The target is large ribosomal subunit protein bL12.

Target sequence: MADLKQFAEQLVNLTVKEVNELATILKDEYGIEPAAAAVVVAAGGGDGAAEEAQTEFTVVLKDAGASKLAVVKLVKELTGLGLKEAKDVVDGAPSNVKEGVSKEEAEGLKKSLEEAGATVELK

Starting antibody Fv, numbered sequentially along each chain: VH: QVQLVQSGAEVKKPGASVKVSCKASGYTFIDYYMHWVRQAPGQGLEWMGYIDPETGGTKYNEKFKGKATMTSDTSASTAYMELSSLRSDDTAVYYCARESLTSGALDYWGQGTTVTVSS VL: DIVMTQSPSTLSASVGDRVTITCKASQSIDDDLAWYQQKPGKAPKLLISDANKLQSGVPSRFSGSGSGTEFTLTISSLQPDDFATYFCQQTDTSVSTFGQGTKLEIK

Folding the sequences together gives this model.
Amino acid sequence: MADLKQFAEQLVNLTVKEVNELATILKDEYGIEPAAAAVVVAAGGGDGAAEEAQTEFTVVLKDAGASKLAVVKLVKELTGLGLKEAKDVVDGAPSNVKEGVSKEEAEGLKKSLEEAGATVELK
Amino acid sequence: QVQLVQSGAEVKKPGASVKVSCKASGYTFIDYYMHWVRQAPGQGLEWMGYIDPETGGTKYNEKFKGKATMTSDTSASTAYMELSSLRSDDTAVYYCARESLTSGALDYWGQGTTVTVSS
Amino acid sequence: DIVMTQSPSTLSASVGDRVTITCKASQSIDDDLAWYQQKPGKAPKLLISDANKLQSGVPSRFSGSGSGTEFTLTISSLQPDDFATYFCQQTDTSVSTFGQGTKLEIK
């Protein structure tokens, strides 16, 4: 069993440069990528940090609702897909609209799709 | 009977601007993207971009950003494309074309508007 | 941007010939390919969508095939009315692109 308190003390004492180097090692050796800088604040405190905050989200279209064409056109705009491909995403709901996005981006996308009448889930 | 009718030919001097219109009839104008396509004399077709008349949202070919501005008037069922700071190499035929809701292909085309830029 | 390359640039053929025009995409576009015919002084006309779906009113001598990166337009028995320039277009992405065109000349 790793000594997590000792590891946390080492982590809190890292410089910004050392934290960036650790992130690179995690990416290169373990395939772990930091999503956004949102985690930096938690590392500074140690106490009260949430257990592993999710940094990447998938926007899932659950249902298009009553205004299917508006949702299809919005999916096209959000994904860069052609209209036919965007329609396939909507027709295949539940389906992923966008993966690997930050919490702020995911919530914005969810809000936009919900304003068009869709039901949306973040994973 | 879907129909796209464009404004007439234009002759302009370098540095001027021109606004081409495309009046749609026979279908629900706001449901379909409207594209603009350029054809220089003796050349092929060049995609310029599209507008969603429902939202006013646009997508441009990078080459034409800053040159072309696409707008629409939903009450008139009319799409517009304005070309600014005209140069002689802007001389071309400009087409509007409707995007099919099923295939994404351009199923109906306007007759074209010839814009000639000469000093 | 997805580059669409047509071949040949110019094709000469006689009435009754079988002709084939090729369109190649720089990346896979699945079946999201359209073919257009343009006669001198006129707007393009949609012939085929989704690589192989013939538009209403287009003669059955026209056919399309292909998927992924290589596509063909075939005219099984060339008629005098088929003298024109032919363009392919990818419709796989919101940023769309045309091939450079193939001029079909009747001998």

All structures and binding effects here are computed, not measured.

Let's talk about heavy-chain G57T. It is predicted to help binding. The glycine, in CDR-H2, has no steady contact with the target, whereas threonine rests against target E77, and light-chain S94 gains contact with target K76. A small side chain probably fills unused space beside E77. This mutant becomes the incumbent, the best design so far and the base for further mutations.

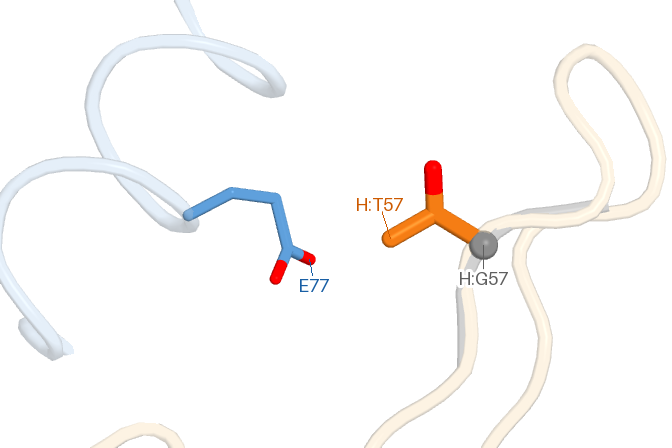
Heavy-chain G57T beside target E77, with the old side chain gray, the new one orange and the target's residues blue. Each close-up shows one of several predicted models, with close polar atoms joined by dashes; the discussion ignores those that don't recur across predictions.

Following heavy-chain S103R, the binder is predicted to bind far more weakly than the incumbent. This CDR-H3 serine only grazes target K84, and the mutant cannot be placed reliably on the target. A long, positive side chain next to a lysine could both crowd and repel it. The serine stays.

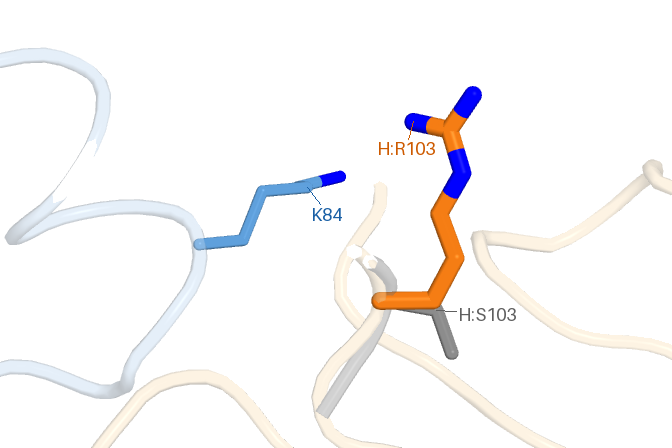
Heavy-chain S103R laid onto the incumbent's pose, near target K84.

Bottom line on heavy-chain T102I: much poorer predicted binding. The threonine, also in CDR-H3, makes only marginal contact with target K84, and isoleucine leaves no dependable model of the complex. So faint a contact does not explain so large a loss. The incumbent stands.

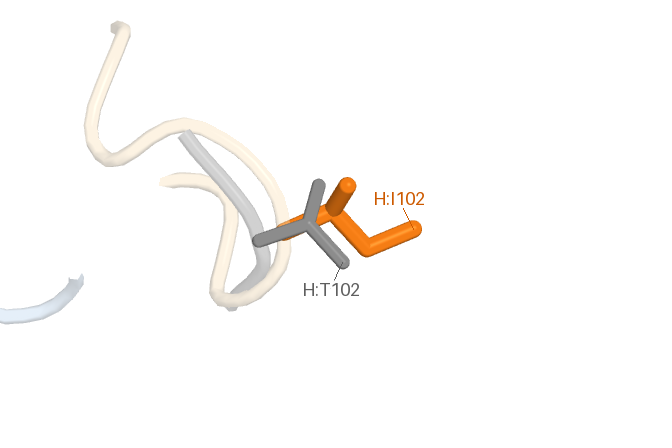
Heavy-chain T102I laid onto the incumbent's pose, with no target residue close enough to draw.

Let's talk about heavy-chain S100T + light-chain S94E. The pair is predicted to hurt binding badly and is dropped. Heavy-chain S100 just brushes target L83. Light-chain S94, in CDR-L3, sits against target K76 and G80 and hydrogen-bonds to the G80 backbone through both its own backbone and its hydroxyl. The mutant's binding mode is uncertain. Glutamate may not fit so close to the target backbone, but either mutation could be responsible.

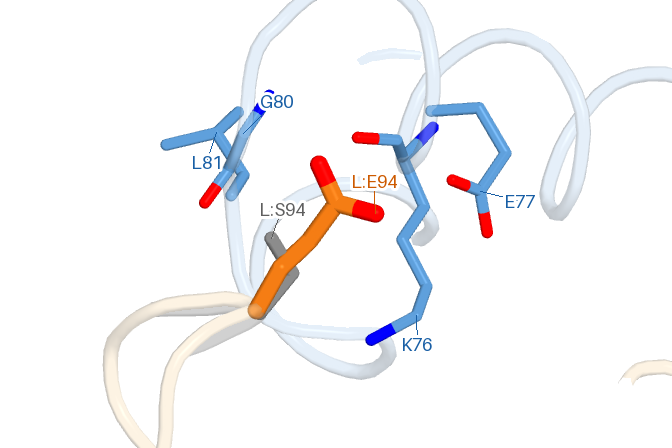
Light-chain S94E laid onto the incumbent's pose, with target K76, E77, G80 and L81.

Following heavy-chain Y50W + light-chain D92K, the binder is expected to bind more strongly. In CDR-H2, tryptophan lies against target K76 and E77 as tyrosine does, though without the hydrogen bond to E77. In CDR-L3, lysine keeps the backbone hydrogen bond with target G82 and contacts target E85, plausibly relieving repulsion between that glutamate and the old aspartate. Heavy-chain Y33 and D52 also settle against target E77, which brings like charges together in the case of D52. The credit cannot be divided from this mutant alone, and both mutations enter the incumbent.

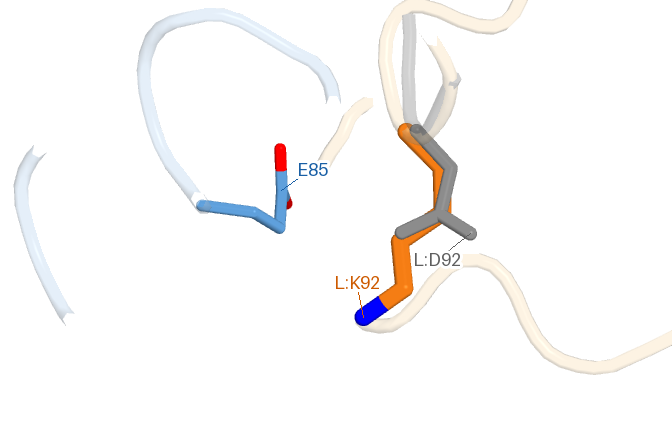
Light-chain D92K beside target E85.

Bottom line on heavy-chain W50L + G104V: far poorer computed binding. In the incumbent, the tryptophan covers target K76 and E77, and the CDR-H3 glycine hardly reaches target L83. No trustworthy pose emerges for the mutant. Losing the broad ring could be costly, as could forcing a branched side chain into the loop. Neither mutation is kept.

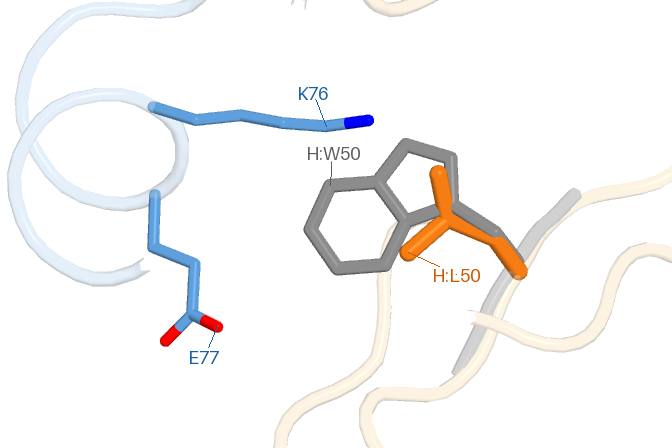
Heavy-chain W50L laid onto the incumbent's pose, with target K76 and E77.

Let's talk about heavy-chain T57R + light-chain S94T. Together they hurt predicted binding, so the incumbent holds. Arginine stays against target E77 and replaces a hydrogen bond to it with a salt bridge. Light-chain T94 retains contact with target K76 and G80, including the backbone-to-backbone bond, but loses serine's side-chain hydrogen bond to G80. That loss or the arginine's bulk may outweigh the new charge pair.

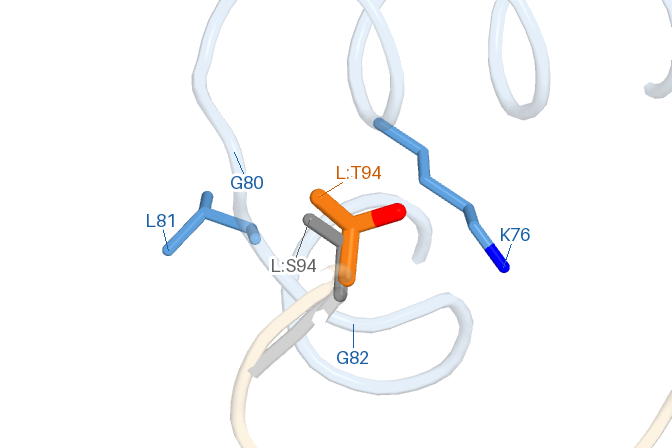
Light-chain S94T with target K76, G80, L81 and G82.

Following light-chain S94I, modelled binding is far weaker. The serine's contacts with target K76 and G80 give way to a complex too uncertain to interpret. Isoleucine is bulkier and has no hydroxyl to offer the G80 backbone. As the only mutation here, it supports the inference that this site needs a small polar residue. Serine is retained.

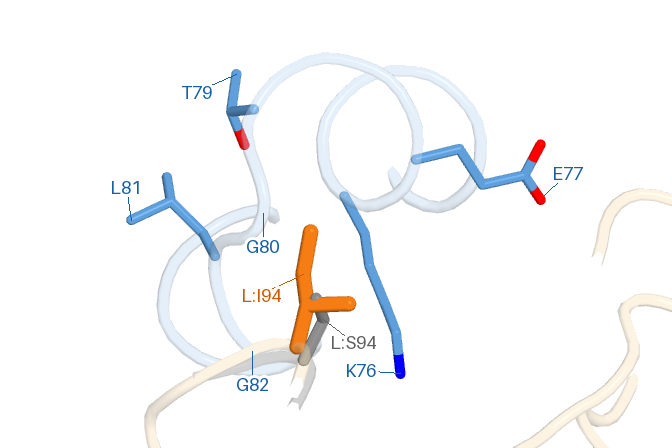
Light-chain S94I laid onto the incumbent's pose, with target K76, E77 and T79 through G82.

Bottom line on heavy-chain S103T + light-chain D30N: improved predicted binding. Threonine, like serine, only skims target K84. In CDR-L1, an aspartate close to the negative charge of target E85 becomes a neutral asparagine that hydrogen-bonds to it. Heavy-chain L101 also gains contact with target L83, and light-chain D32 with target E85. Trading repulsion for a hydrogen bond is a likely explanation, although neither mutation is tested alone. Both join the incumbent.

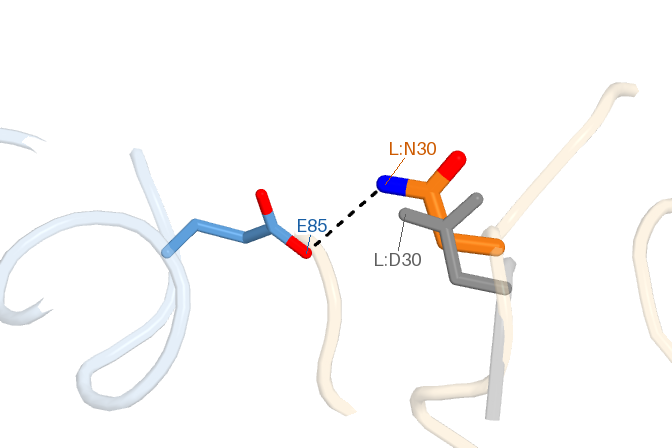
Light-chain D30N beside target E85.

Let's talk about heavy-chain W50Y. It leaves predicted binding about the same. Tyrosine still lies against target K76 and E77 and restores the hydrogen bond to E77, while, among other shifts, heavy-chain E99 loses its salt bridge to K76. Either aromatic ring seems to serve, which suggests that light-chain D92K drives the gain in the earlier pair. The incumbent keeps tryptophan.

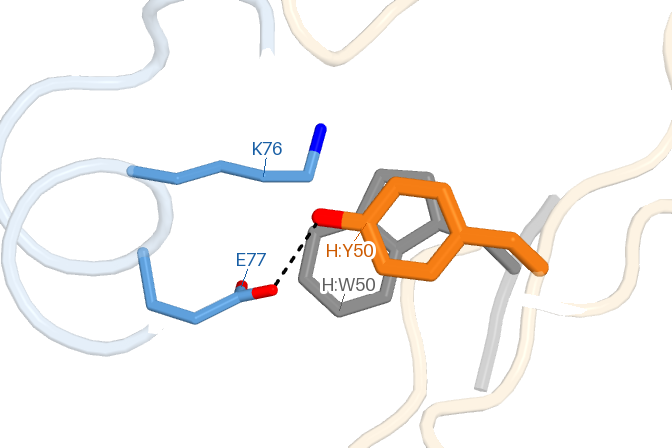
Heavy-chain W50Y with target K76 and E77.

Following heavy-chain D31Y + S100A, the binder is expected to bind much more weakly. The CDR-H1 aspartate rests on target L69, and the CDR-H3 serine lightly touches target L83. The mutant has no convincing placement, so it is unclear whether tyrosine is too large or the loop needs the serine's hydroxyl. Both mutations are discarded.

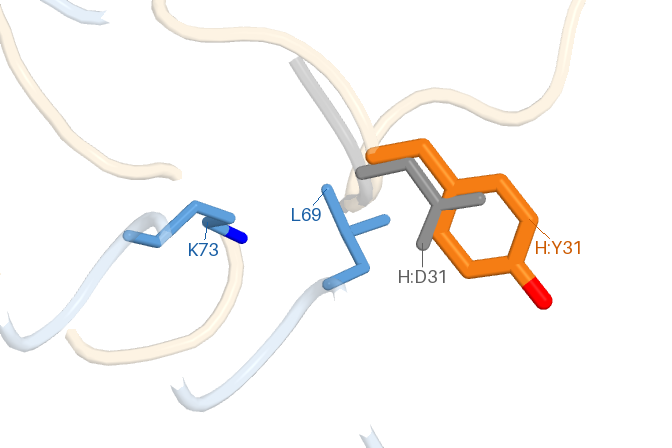
Heavy-chain D31Y laid onto the incumbent's pose, with target L69 and K73.

Bottom line on heavy-chain D52M: much poorer modelled binding. This CDR-H2 aspartate forms a salt bridge with target K73, whereas methionine contacts target L69 instead. Heavy-chain I30 also loses its backbone hydrogen bond to K73, and heavy-chain D31 and Y33 lose packing against target L69 and E77, respectively. The aspartate appears to anchor this region despite its nearness to the negative E77, and it stays.

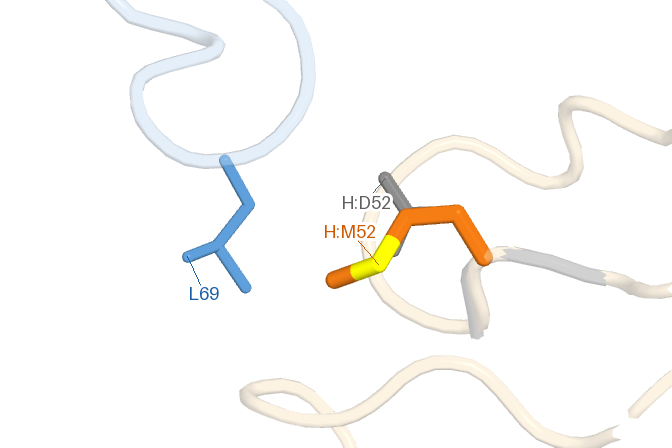
Heavy-chain D52M near target L69, with the old binder laid onto the new pose.

Let's talk about heavy-chain W50M. It is predicted to hurt binding. Methionine keeps the contact with target K76 but not with E77, and light-chain S94 exchanges its side-chain hydrogen bond to target G80 for bonds to K76 and the L81 backbone. A flexible chain probably covers this part of the target helix less well than a flat ring. The incumbent is unchanged.

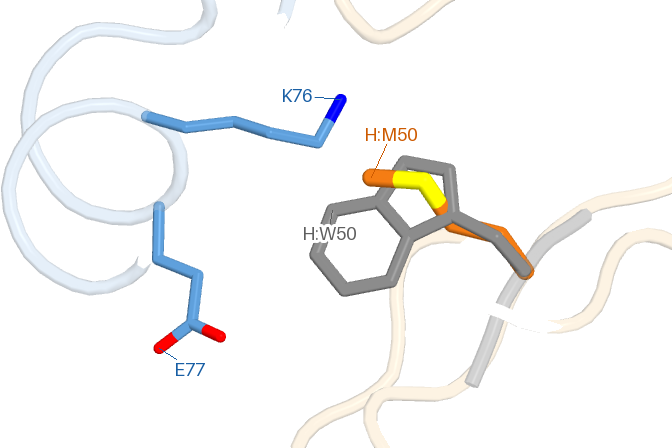
Heavy-chain W50M with target K76 and E77.

Following heavy-chain T57Q + light-chain S94E, computed binding is far weaker. The pair replaces the threonine against target E77 and the serine bonded to target G80, and the new contacts cannot be assigned with confidence. Both mutants containing light-chain S94E fare very poorly, consistent with a cramped site, though neither isolates it. The pair is not carried forward.

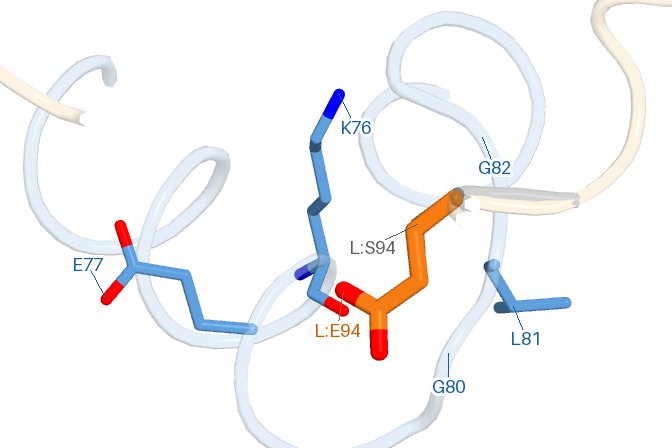
Light-chain S94E laid onto the incumbent's pose, with target K76, E77, G80, L81 and G82.

Bottom line on light-chain T91H: predicted binding essentially unaffected. Threonine and histidine alike scarcely reach target G82 from this CDR-L3 position, which may be why the swap is tolerated. Packing shifts elsewhere, with heavy-chain E99 gaining it at target L83 and light-chain D50 losing it at target K84, for example. The incumbent keeps threonine.

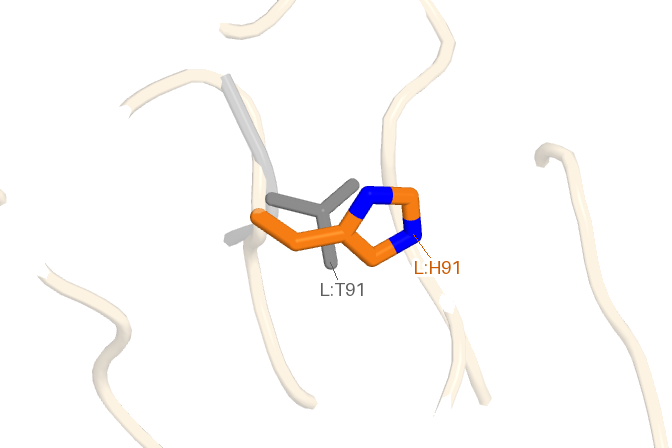
Light-chain T91H, with no target residue close enough to draw.

The best design overall carries heavy-chain Y50W + G57T + S103T and light-chain D30N + D92K. It is predicted to bind far better than the start, and its interface is modelled with confidence.

Final sequence: VH: QVQLVQSGAEVKKPGASVKVSCKASGYTFIDYYMHWVRQAPGQGLEWMGWIDPETGTTKYNEKFKGKATMTSDTSASTAYMELSSLRSDDTAVYYCARESLTTGALDYWGQGTTVTVSS VL: DIVMTQSPSTLSASVGDRVTITCKASQSINDDLAWYQQKPGKAPKLLISDANKLQSGVPSRFSGSGSGTEFTLTISSLQPDDFATYFCQQTKTSVSTFGQGTKLEIK

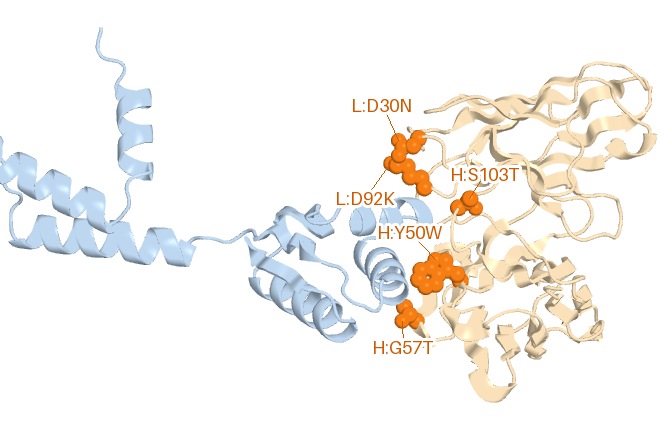
The whole final complex, with the target pale blue, the binder pale orange and the side chains that differ from the start as orange spheres.

The predictions favor acidic side chains facing the target's lysines: heavy-chain D52 and E54 at K73, heavy-chain E99 at K76, and light-chain D31, D32 and D50 at K84. Of these, only heavy-chain D52 is tested by mutation. Near target E85, they favor less negative charge, with asparagine at light-chain 30 and lysine at light-chain 92, each introduced as part of a pair.

Over target K76 and E77, the favored design places heavy-chain Y33, an aromatic ring at heavy-chain 50 and a compact threonine at heavy-chain 57. The target loop at G80 is best served by serine at light-chain 94, small and able to hydrogen-bond to the backbone. The predictions argue against enlarging that serine, giving up the salt bridge at heavy-chain 52 or removing the ring at heavy-chain 50. They also call for caution in CDR-H3, where isoleucine at 102 and arginine at 103 are very costly even though the residues they replace make little contact with the target.